# Fitting an antibody to the core-binding domain of XerD

A lone tryptophan sits in a loop of the target, followed by an aspartate and a lysine and flanked by helices. The target is the core-binding domain of the tyrosine recombinase XerD from *Oceanobacillus iheyensis*, and the binder is an antibody Fv.

Target sequence: MLEYAIEDFFHFLRIERGLSDNTLSSYKRDLTNYLQYMKDHDKTATWDKISRTDIMGFLYMLKDQGKSTATISRHISSIRSFHQFLI

Starting design: VH: EVQLVESGAEVKKPGSSVKVSCKASGDSFENHLISWVRQAPGQGLEWMGGILPVLDVTNYAQKFQGRVTITADESTSTAYMELSSLRSEDTAVYYCARKQFYYSSSSRRYFAMFVWGQGTTVTVSS VL: QSALTQPASVSGSLGQSVTISCTGSSSDVENLYSLSWYQQHPGKAPNLMIYDTTRAPGVSNRFSGSKSGNTASLTISGLQAEDEADYYCSSKNINMQRVFGGGTKLTVL

The predicted pose of the binder on its target:
């Protein structure tokens, strides 16, 4: 399901990009948080059902949890890189 | 069921720009992965780039970087591809295609379905 | 510009099998990520036949895909006249960009 697409992205980053463990850990943590939010909102079955409202809801949740602007920006970057991989 | 309808054929002069539209029918345009592929007469397929509207994420082929702009208008369910500084070798049929991901439990992988537009012929001539 | 190498043409007789190869000859395509195969009849848009090694919905089981190392193969068994078309492989390179092979014209004799 959605987690398998993210696992494919991690495999691509490790094998093709040779990224460091630290960089991969950052992507993994950010996308795991994203995936967990989507699971909690019944969006895990299909990739094509995730809306702008769902993504904005995730980012607002991070803000409500007191995450810094920098942390929120990093999550945005990780999500965008993953989606660019799917294009 | 999604259908993609492209704009009509265009004749352009060298140095000008062309903007081809791709109107999607069906649901939830914002999460459609729309790609653009061209084919010059008698030649093969060439990927130009794509967009995911929900995140405003684009990816462009290196060959077209700087000349191509891919955009989407969610209010009209329409994607656009604009190619600037046209040359005679840009004469081609321009296709849009929607990429959807479906999970196959037997293979434990996502596979893609492509729905293709009918193609837009762009002719660049003096 | 394509790093995916296909033969320019292949031919086979009705009822026989043919195989079309696709080789990622450069390091940026050798892993054949998001491998896919397309059929295109003259004047028509391309049609997805195989994604990775799995047939797209509605595609005849006469079509099969495989990959090993840097090479993928599309095999068409029981050739029919309508199989005469151009065939393209495609994959993602290490820069997340999609590339197409040069295409293979299949002639059914």
């Amino acid at each position: 399901m959605l987690e398998y697409a993210i696992e494919d992205f991690f495999h691509f980053l490790r094998i093709e990009r040779g990224l460091s463990d630290n960089t991969l850990s950052s992507y993994k943590r950010d996308l795991t948080n994203y995936l967990q939010y989507m699971k909690d909102h019944d969006k895990t079955a299909t990739w094509d059902k995730i809306s702008r409202t769902d993504i904005m809801g995730f980012l607002y949740m991070l803000k409500d949890q007191g995450k810094s602007t920098a942390t929120i920006s990093r999550h945005i970057s990780s999500i965008r890189s993953f989606h660019q991989f799917l294009i | 069921e999604v259908q993609l309808v492209e704009s009509g054929a265009e004749v352009k002069k060298p140095g000008s720009s062309v903007k081809v539209s791709c109107k999607a029918s069906g649901d939830s345009f914002e999460n459609h992965l729309i790609s653009w592929v061209r084919q010059a007469p008698g030649q093969g397929l060439e990927w130009m780039g794509g967009i995911l509207p929900v995140l405003d994420v684009t990816n462009y082929a290196q060959k077209f970087q700087g000349r191509v702009t891919i955009t989407a208008d969610e209010s009209t369910s329409t994607a656009y591809m604009e190619l600037s500084s046209l040359r005679s070798e840009d004469t081609a049929v321009y296709y849009c295609a929607r990429k959807q991901f479906y999970y196959s439990s037997s293979s434990r992988r996502y596979f893609a379905m492509f729905v293709w537009g009918q193609g837009t012929t762009v002719t660049v001539s003096s | 510009q394509s790093a995916l190498t296909q033969p320019a043409s292949v031919s086979g007789s009705l009822g026989q099998s043919v195989t079309i190869s696709c080789t990622g000859s450069s390091s940026d395509v050798e892993n054949l990520y998001s491998l896919s195969w397309y059929q295109q009849h003259p004047g028509k848009a391309p049609n997805l036949m195989i994604y990775d090694t799995t047939r797209a919905p509605g595609v005849s089981n006469r079509f099969s895909g495989s990959k090993s190392g840097n090479t993928a193969s599309l095999t068409i068994s029981g050739l029919q006249a309508e199989d005469e078309a151009d065939y393209y492989c495609s994959s993602k390179n290490i820069n997340m960009q999609r590339v197409f092979g040069g295409g293979t014209k299949l002639t059914v004799l």

Every structure here, and every gain, loss or tie in binding, is computed rather than measured. Binder residues carry the prefix VH or VL, and unprefixed residues belong to the target. Numbering runs sequentially along each chain. Each trial is compared with the baseline, the best design so far, which is initially the starting design.

## The tryptophan loop

Trial 1 combines VH F101Y and VH F111R. VH F101 rests against L86, while VH F111 has no lasting contact. If the pair is engineered into this binder, the target is predicted to find it an essentially unchanged partner, so the baseline stays. The tyrosine keeps L86 and adds L2 and W47, including backbone hydrogen bonding to W47, and the arginine reaches M1. Contacts lost elsewhere, at R17, R80 and Q84, may offset these gains.

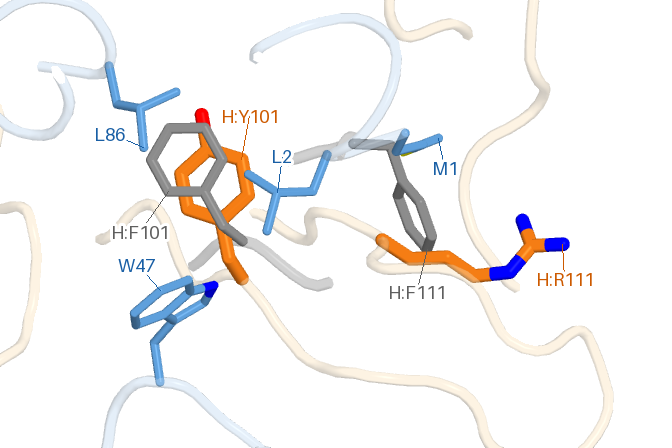
VH F101Y and VH F111R near M1, L2, W47 and L86, with the old binder laid onto the new pose, old side chains gray, new ones orange and target residues blue. The close-ups each come from a single predicted structure, whose polar contacts are dashed; the text goes by what most predictions agree on, which may be fewer bonds.

Trial 2 pairs VH F101Y with VH N31S. The phenylalanine again starts on L86, and the asparagine touches D48 and hydrogen-bonds to its backbone. Engineered into the baseline, these replacements probably loosen predicted binding, and they are dropped. The serine bonds to the backbone from K49 to S51, while the tyrosine adds L2, W47 and D48. VH E30 loses its salt bridge to R52, a possible cost of this rearrangement.

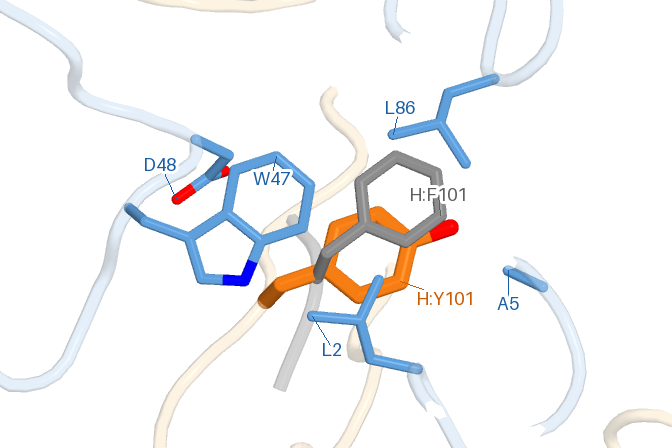
VH F101Y near L2, W47, D48 and L86, with the old binder laid onto the new pose.

Trial 3 combines VH N31S, at the D48 contact, with VH F111R, at a position without a steady partner. The computed effect on binding, judged against the baseline, is neutral, and neither is kept. The serine reproduces the asparagine's contacts and the arginine stays free, suggesting that one small polar side chain simply stands in for another.

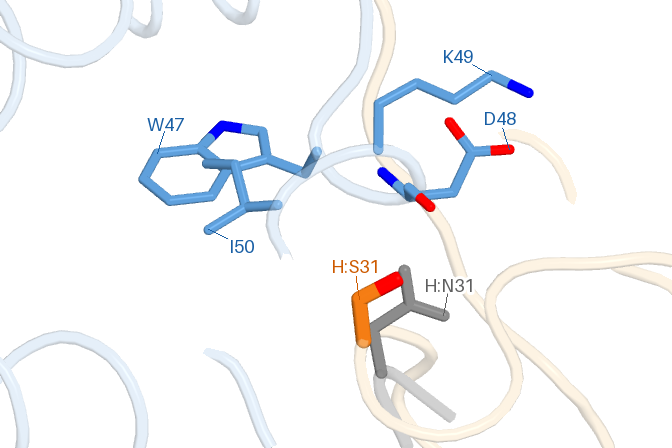
VH N31S beside W47, D48, K49 and I50.

Trial 4 gathers VH N31S, VH F101Y, VH S107G and VH F111R. Of the old residues, only the asparagine on D48 and VH F101 on L86 engage the target. The set is predicted to impair binding severely and is rejected. No reliable arrangement of the complex emerges, so contacts cannot explain the loss.

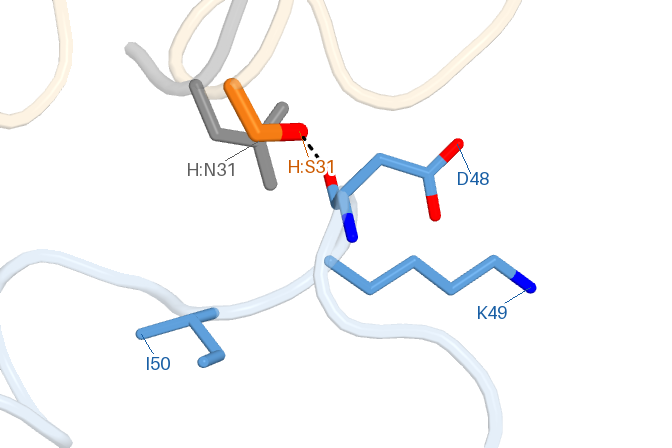
VH N31S with D48, K49 and I50.

## The first helix and the chain's end

Trial 5 introduces VH Y110H and VL Y33P. VH Y110 covers M1, L2, Y4 and A5, while VL Y33 lies against H11, F12 and E16, hydrogen-bonding to H11 and E16. The predicted outcome is a destabilized complex, and both tyrosines stay. The binder cannot be placed with confidence. Loss of broad aromatic packing is a plausible cause, but neither replacement can be blamed individually.

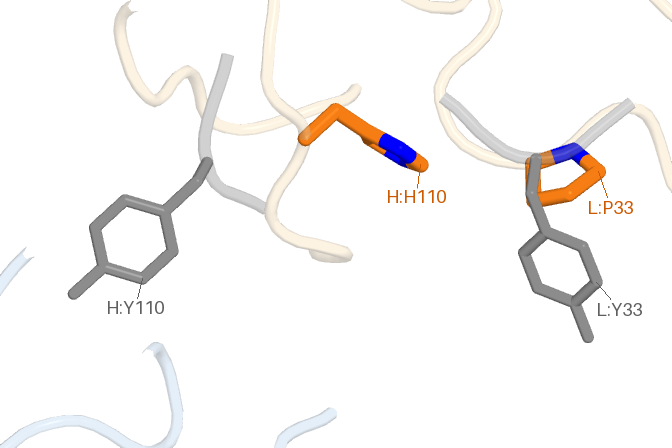
VH Y110H and VL Y33P, with the old binder laid onto the new pose and no target residue near enough to draw.

Trial 6 makes VH K99L, VH F101Y, VH S107G and VH R109S. The lysine bonds to the backbone of L86, the phenylalanine touches that residue, and the others have no steady partners. Given this set, the binder is expected to bind no differently, and the baseline stands. VH L99 meets I87, VH Y101 meets A5 and W47, and VH S109 hydrogen-bonds to D8. Meanwhile VH V54 releases I55 and VL Y33 releases H11, perhaps cancelling the benefit.

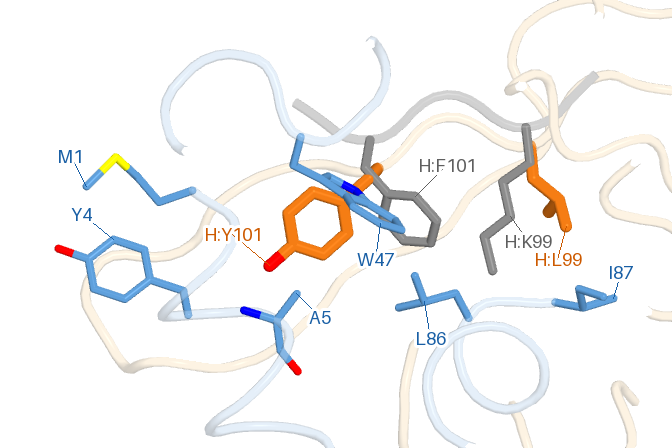
VH F101Y and VH K99L among A5, W47, L86 and I87.

Trial 7 couples VH K99A, at the backbone bond to L86, with VL M96N, where methionine lies against F12 and F85. With these engineered in, the target is predicted to find the binder much the same partner, and neither is retained. The asparagine keeps the aromatic contacts and bonds to the backbone of Q84 and F85. However, the alanine makes no steady contact, the binder shifts, and the salt bridge from VH D27 to K49 breaks. Gains and losses may balance.

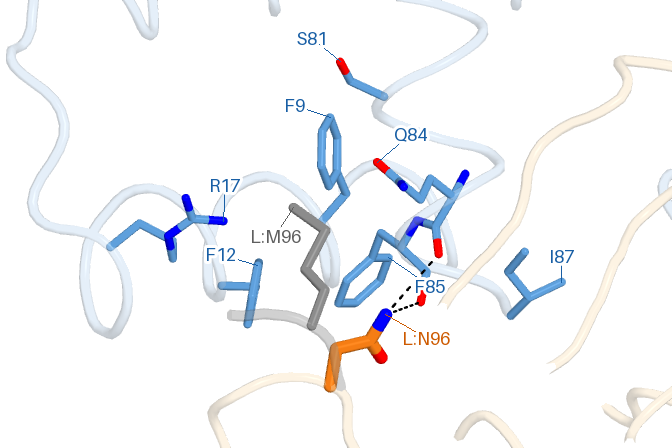
VL M96N near F12, R17, Q84 and F85.

## Around R52

Trial 8 tests VH I51N with VH V54Y. The isoleucine grazes I87, and the valine sits against R52 and I55, its backbone bonded to R52. Engineered into the baseline, the pair preserves predicted binding and is not adopted. The asparagine remains peripheral, while the tyrosine keeps the packing without the backbone bond. VH E30 trades S51 and R52 for K49 and I50, so this edge appears able to rearrange around a larger side chain.

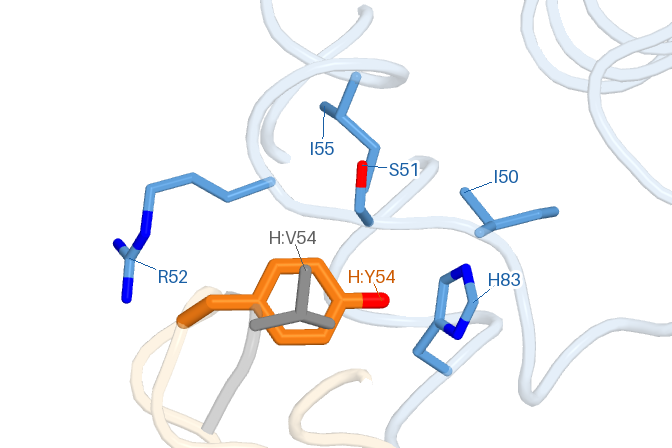
VH V54Y near S51, R52, I55 and H83.

## From D8 to I87

Trial 9 combines VH F101Y, VH S107G, VH R109S and VH F111R. Among the old residues, only VH F101 has a steady contact, with L86. The computed effect on binding is an improvement, and all four replacements enter the baseline. The tyrosine lies along T46, W47 and D48, while VH R111 takes over L86 and bonds to its backbone. VH S109 touches A5 and hydrogen-bonds to D8 through both backbone and side chain.

These residues may work as a unit, with one covering L86 as another moves to the tryptophan loop. Overlapping sets bring no gain in trials 1, 4 and 6, so the credit belongs to the combination.

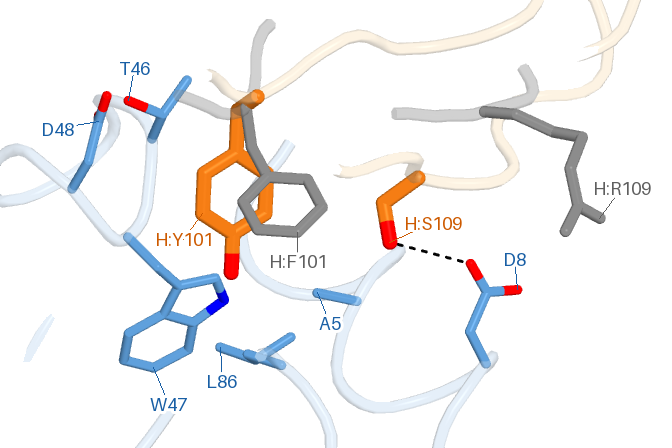
VH F101Y and VH R109S with A5, D8, T46, W47, D48 and L86.

Trial 10 makes the single replacement VH I51M, where isoleucine only brushes I87. It probably makes no difference to modelled binding and is set aside. Methionine also just brushes I87. Together with the asparagine of trial 8, this suggests a position too marginal for its chemistry to matter much.

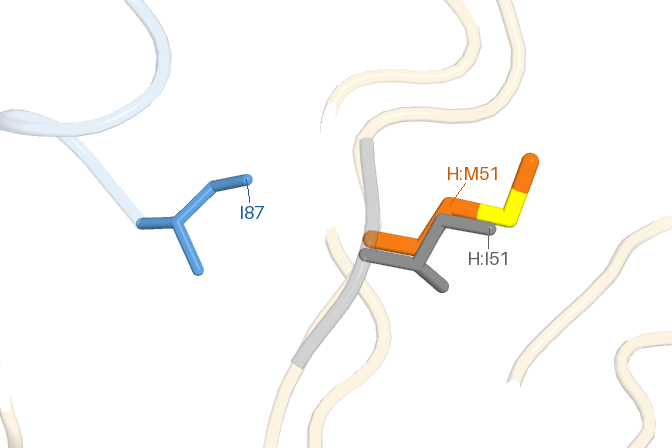
VH I51M beside I87.

Trial 11 joins VL T54N, which is away from the contacts, to VL M96N, at F12 and F85. The predicted outcome is a greatly stabilized complex, and both are carried forward. VL N96 retains the packing and bonds to the backbone of Q84 and F85, using an amide that can donate hydrogen bonds as methionine's side chain cannot. Because VL N54 finds no steady partner, VL N96 offers the more visible explanation. Neither is tested alone, though, and the same bonds accompany no gain in the different setting of trial 7.

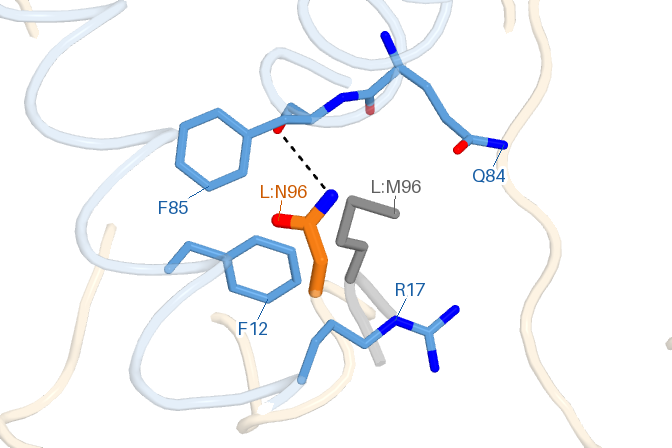
VL M96N with F12, R17, Q84 and F85.

Trial 12 isolates VH K99L. In this baseline, the lysine bonds to the backbone of I87. If given the leucine, the binder is expected to bind no differently, so the lysine stays. Leucine rests against I87, apparently exchanging a polar contact for a nonpolar one of similar value.

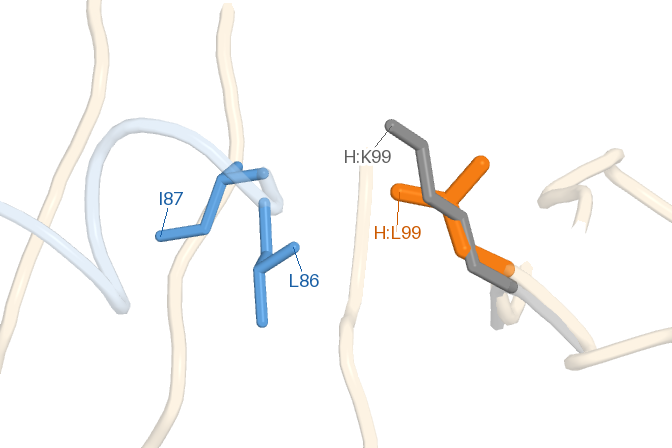
VH K99L beside L86 and I87.

## The D48 loop and the F85 to I87 segment

Trial 13 pairs VH N31S with VH L33A. The asparagine now bonds to the backbone of D48 and I50, and the leucine touches I87. If both are engineered in, the target is predicted to find an unchanged partner, and the baseline holds. Serine keeps the D48 bond, while the short alanine scarcely reaches I87. New contacts between VH H32 and D48 may compensate for bonds lost at F85 and L86.

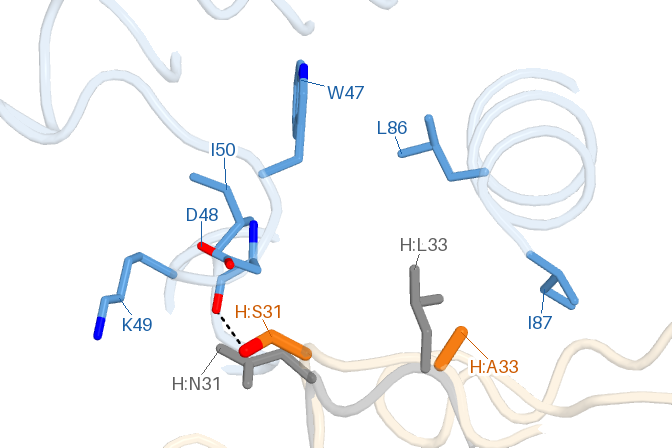
VH N31S and VH L33A near D48, I50, L86 and I87.

Trial 14 combines VH N31S, at the same backbone bonds, with VL Y33P, whose tyrosine now rests on F85. Engineered into the baseline, the pair tightens predicted binding and is kept. Serine fits against D48 and K49 and bonds to the I50 backbone, while proline has no lasting contact. These contacts do not clearly explain the gain or assign it to either replacement. The tyrosine has already lost the H11 and E16 bonds it holds going into trial 5, which may make it easier to give up here.

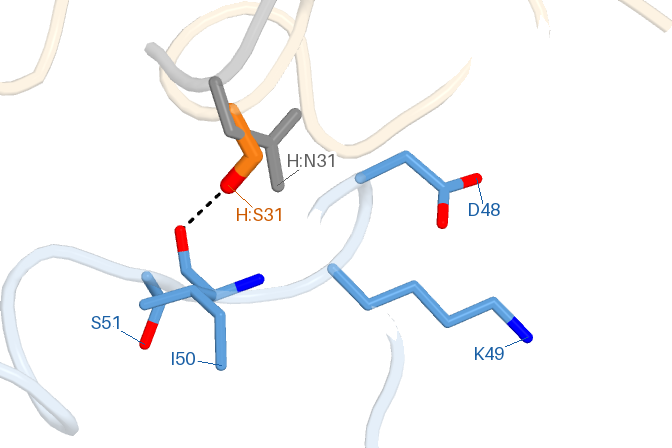
VH N31S against D48, K49, I50 and S51.

Trial 15 applies VH K99L to this baseline, again replacing a lysine bonded to the I87 backbone. The computed effect on binding is an improvement, and the leucine is retained. It lies against I87 as in trial 12, but now VH Y101 gains L86, and VH Y103 and VH S109 gain Y4. The benefit of a hydrophobic residue here seems to depend on how the surrounding loop settles.

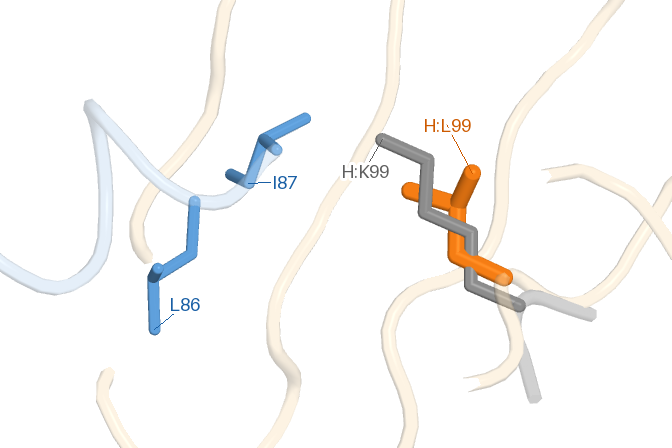
VH K99L with L86 and I87.

## The helical faces

Trial 16 introduces VH D56W, VH L99I, VL I94Y and VL N96F. The aspartate grazes R80, and VL I94 skims F12, E16 and R17. The leucine touches I87, while the asparagine lies against F12 and F85 and bonds to the Q84 and F85 backbone. The set is predicted to impair binding greatly and is discarded.

The new rings all find partners: VH W56 meets R52, VL Y94 meets F12 and E16, and VL F96 meets F9, F12 and F85. Yet phenylalanine cannot reproduce the amide's hydrogen bonds, and the beta-branched VH I99 loses I87. These losses may outweigh the added packing, although no single cause is isolated.

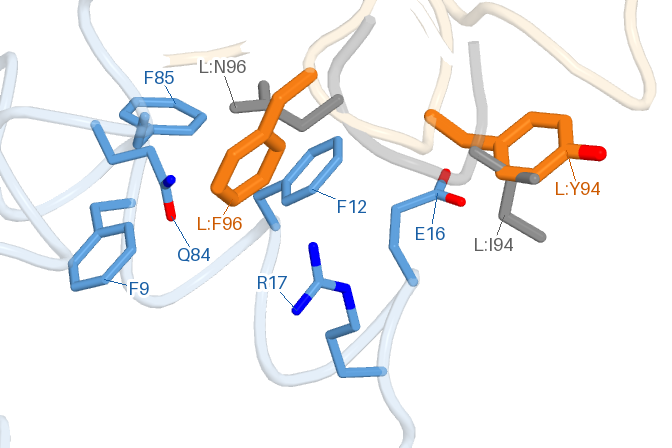
VL N96F and VL I94Y among F9, F12, E16, Q84 and F85.

Trial 17 combines VH D56K, at the faint R80 contact, with VH R108H, where arginine forms a salt bridge with D8. The predicted outcome is a complex of unchanged stability, and the baseline remains. The lysine is as peripheral as the aspartate, which may explain why reversing the charge costs little. Histidine hydrogen-bonds to D8, apparently an adequate substitute for the salt bridge.

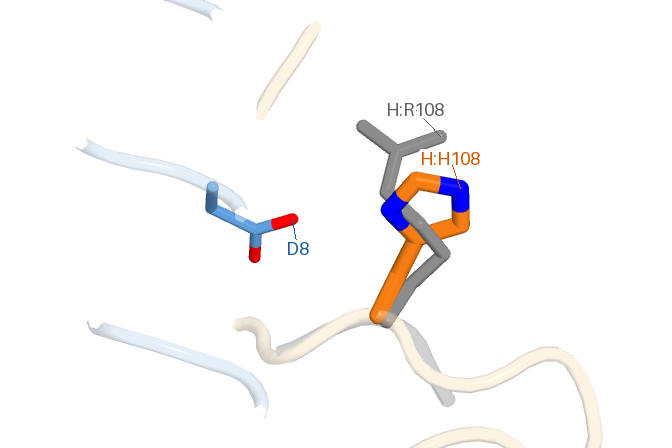
VH R108H beside D8.

Trial 18 tests VH Y103F and VH S109K. The tyrosine contacts M1 and Y4, and the serine sits against Y4 and A5 while bonding to D8. Given this pair, the binder is expected to bind far worse, so neither is kept. Phenylalanine holds only M1, and lysine leaves the helix for W47 and the A45 backbone. Although a positive charge might seem suited to D8, neither this lysine nor the original VH R109 engages it. A short hydroxyl side chain probably fits better, but VH Y103F may share the blame.

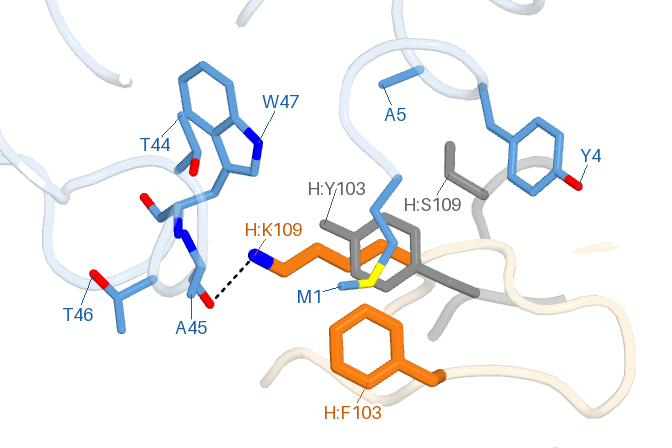
VH S109K and VH Y103F near M1, Y4, A45 and W47.

Trial 19 makes VH L55D alone. The leucine lies against I55 and H83, and its backbone bonds to R80. If aspartate is engineered in, the target is predicted to find the binder a looser partner, and leucine stays. Aspartate keeps the R80 bond and hydrogen-bonds to H83, but loses I55. The new bond probably cannot repay the lost hydrophobic packing and the cost of drawing a carboxylate out of water.

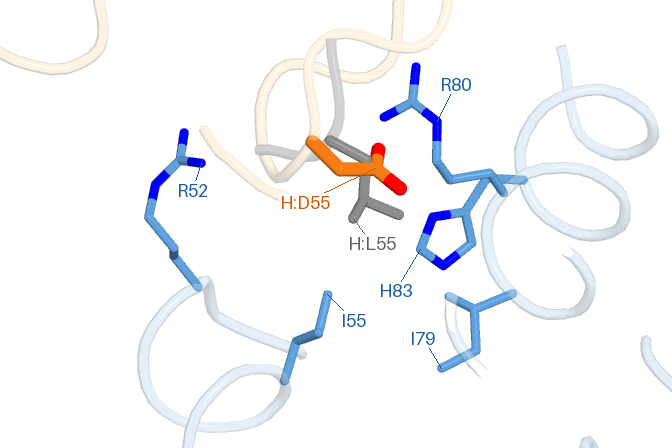
VH L55D among R52, I55, I79, R80 and H83.

## The interface as a whole

The best design is the baseline from trial 15, which is predicted to bind far better than the start. It carries VH N31S, VH K99L, VH F101Y, VH S107G, VH R109S, VH F111R, VL Y33P, VL T54N and VL M96N.

Final design: VH: EVQLVESGAEVKKPGSSVKVSCKASGDSFESHLISWVRQAPGQGLEWMGGILPVLDVTNYAQKFQGRVTITADESTSTAYMELSSLRSEDTAVYYCARLQYYYSSSGRSYRAMFVWGQGTTVTVSS VL: QSALTQPASVSGSLGQSVTISCTGSSSDVENLPSLSWYQQHPGKAPNLMIYDTNRAPGVSNRFSGSKSGNTASLTISGLQAEDEADYYCSSKNINNQRVFGGGTKLTVL

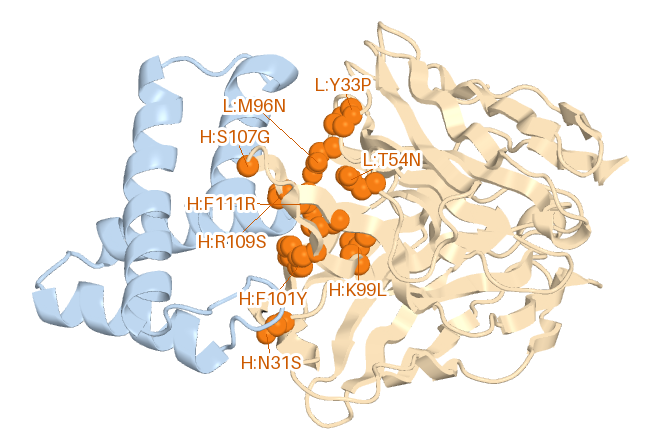
The whole final complex, with the target pale blue, the binder pale orange and side chains that differ from the start as orange spheres.

The predictions favor a binder that surrounds the target's end, from Q84 to I87, with both hydrogen-bond donors and nonpolar surface. VL N96, VL K92, VL R98 and VH R111 bond to the backbone there, while leucines at VH 33 and VH 99 cover I87. The neighboring surface at I55 and H83 favors a hydrophobic residue at VH 55, with VH E74 supplying a negative charge for R52.

Along the first helix, the favored arrangement has a tyrosine at VH 103 against M1 and Y4, a small hydroxyl side chain at VH 109 beside D8, and a hydrogen-bond donor at VH 108. The tryptophan loop is met by an aromatic residue at VH 101 and a small polar one at VH 31.

The predictions argue against aspartate at VH 55, against lysine at VH 109 together with phenylalanine at VH 103, and against sets that add aromatic bulk while sacrificing the VL 96 amide and the VH 99 leucine. VH 51 appears tolerant. Elsewhere, replacements are best judged in combination, since several in the best design also occur in variants predicted to bind no better, or much worse.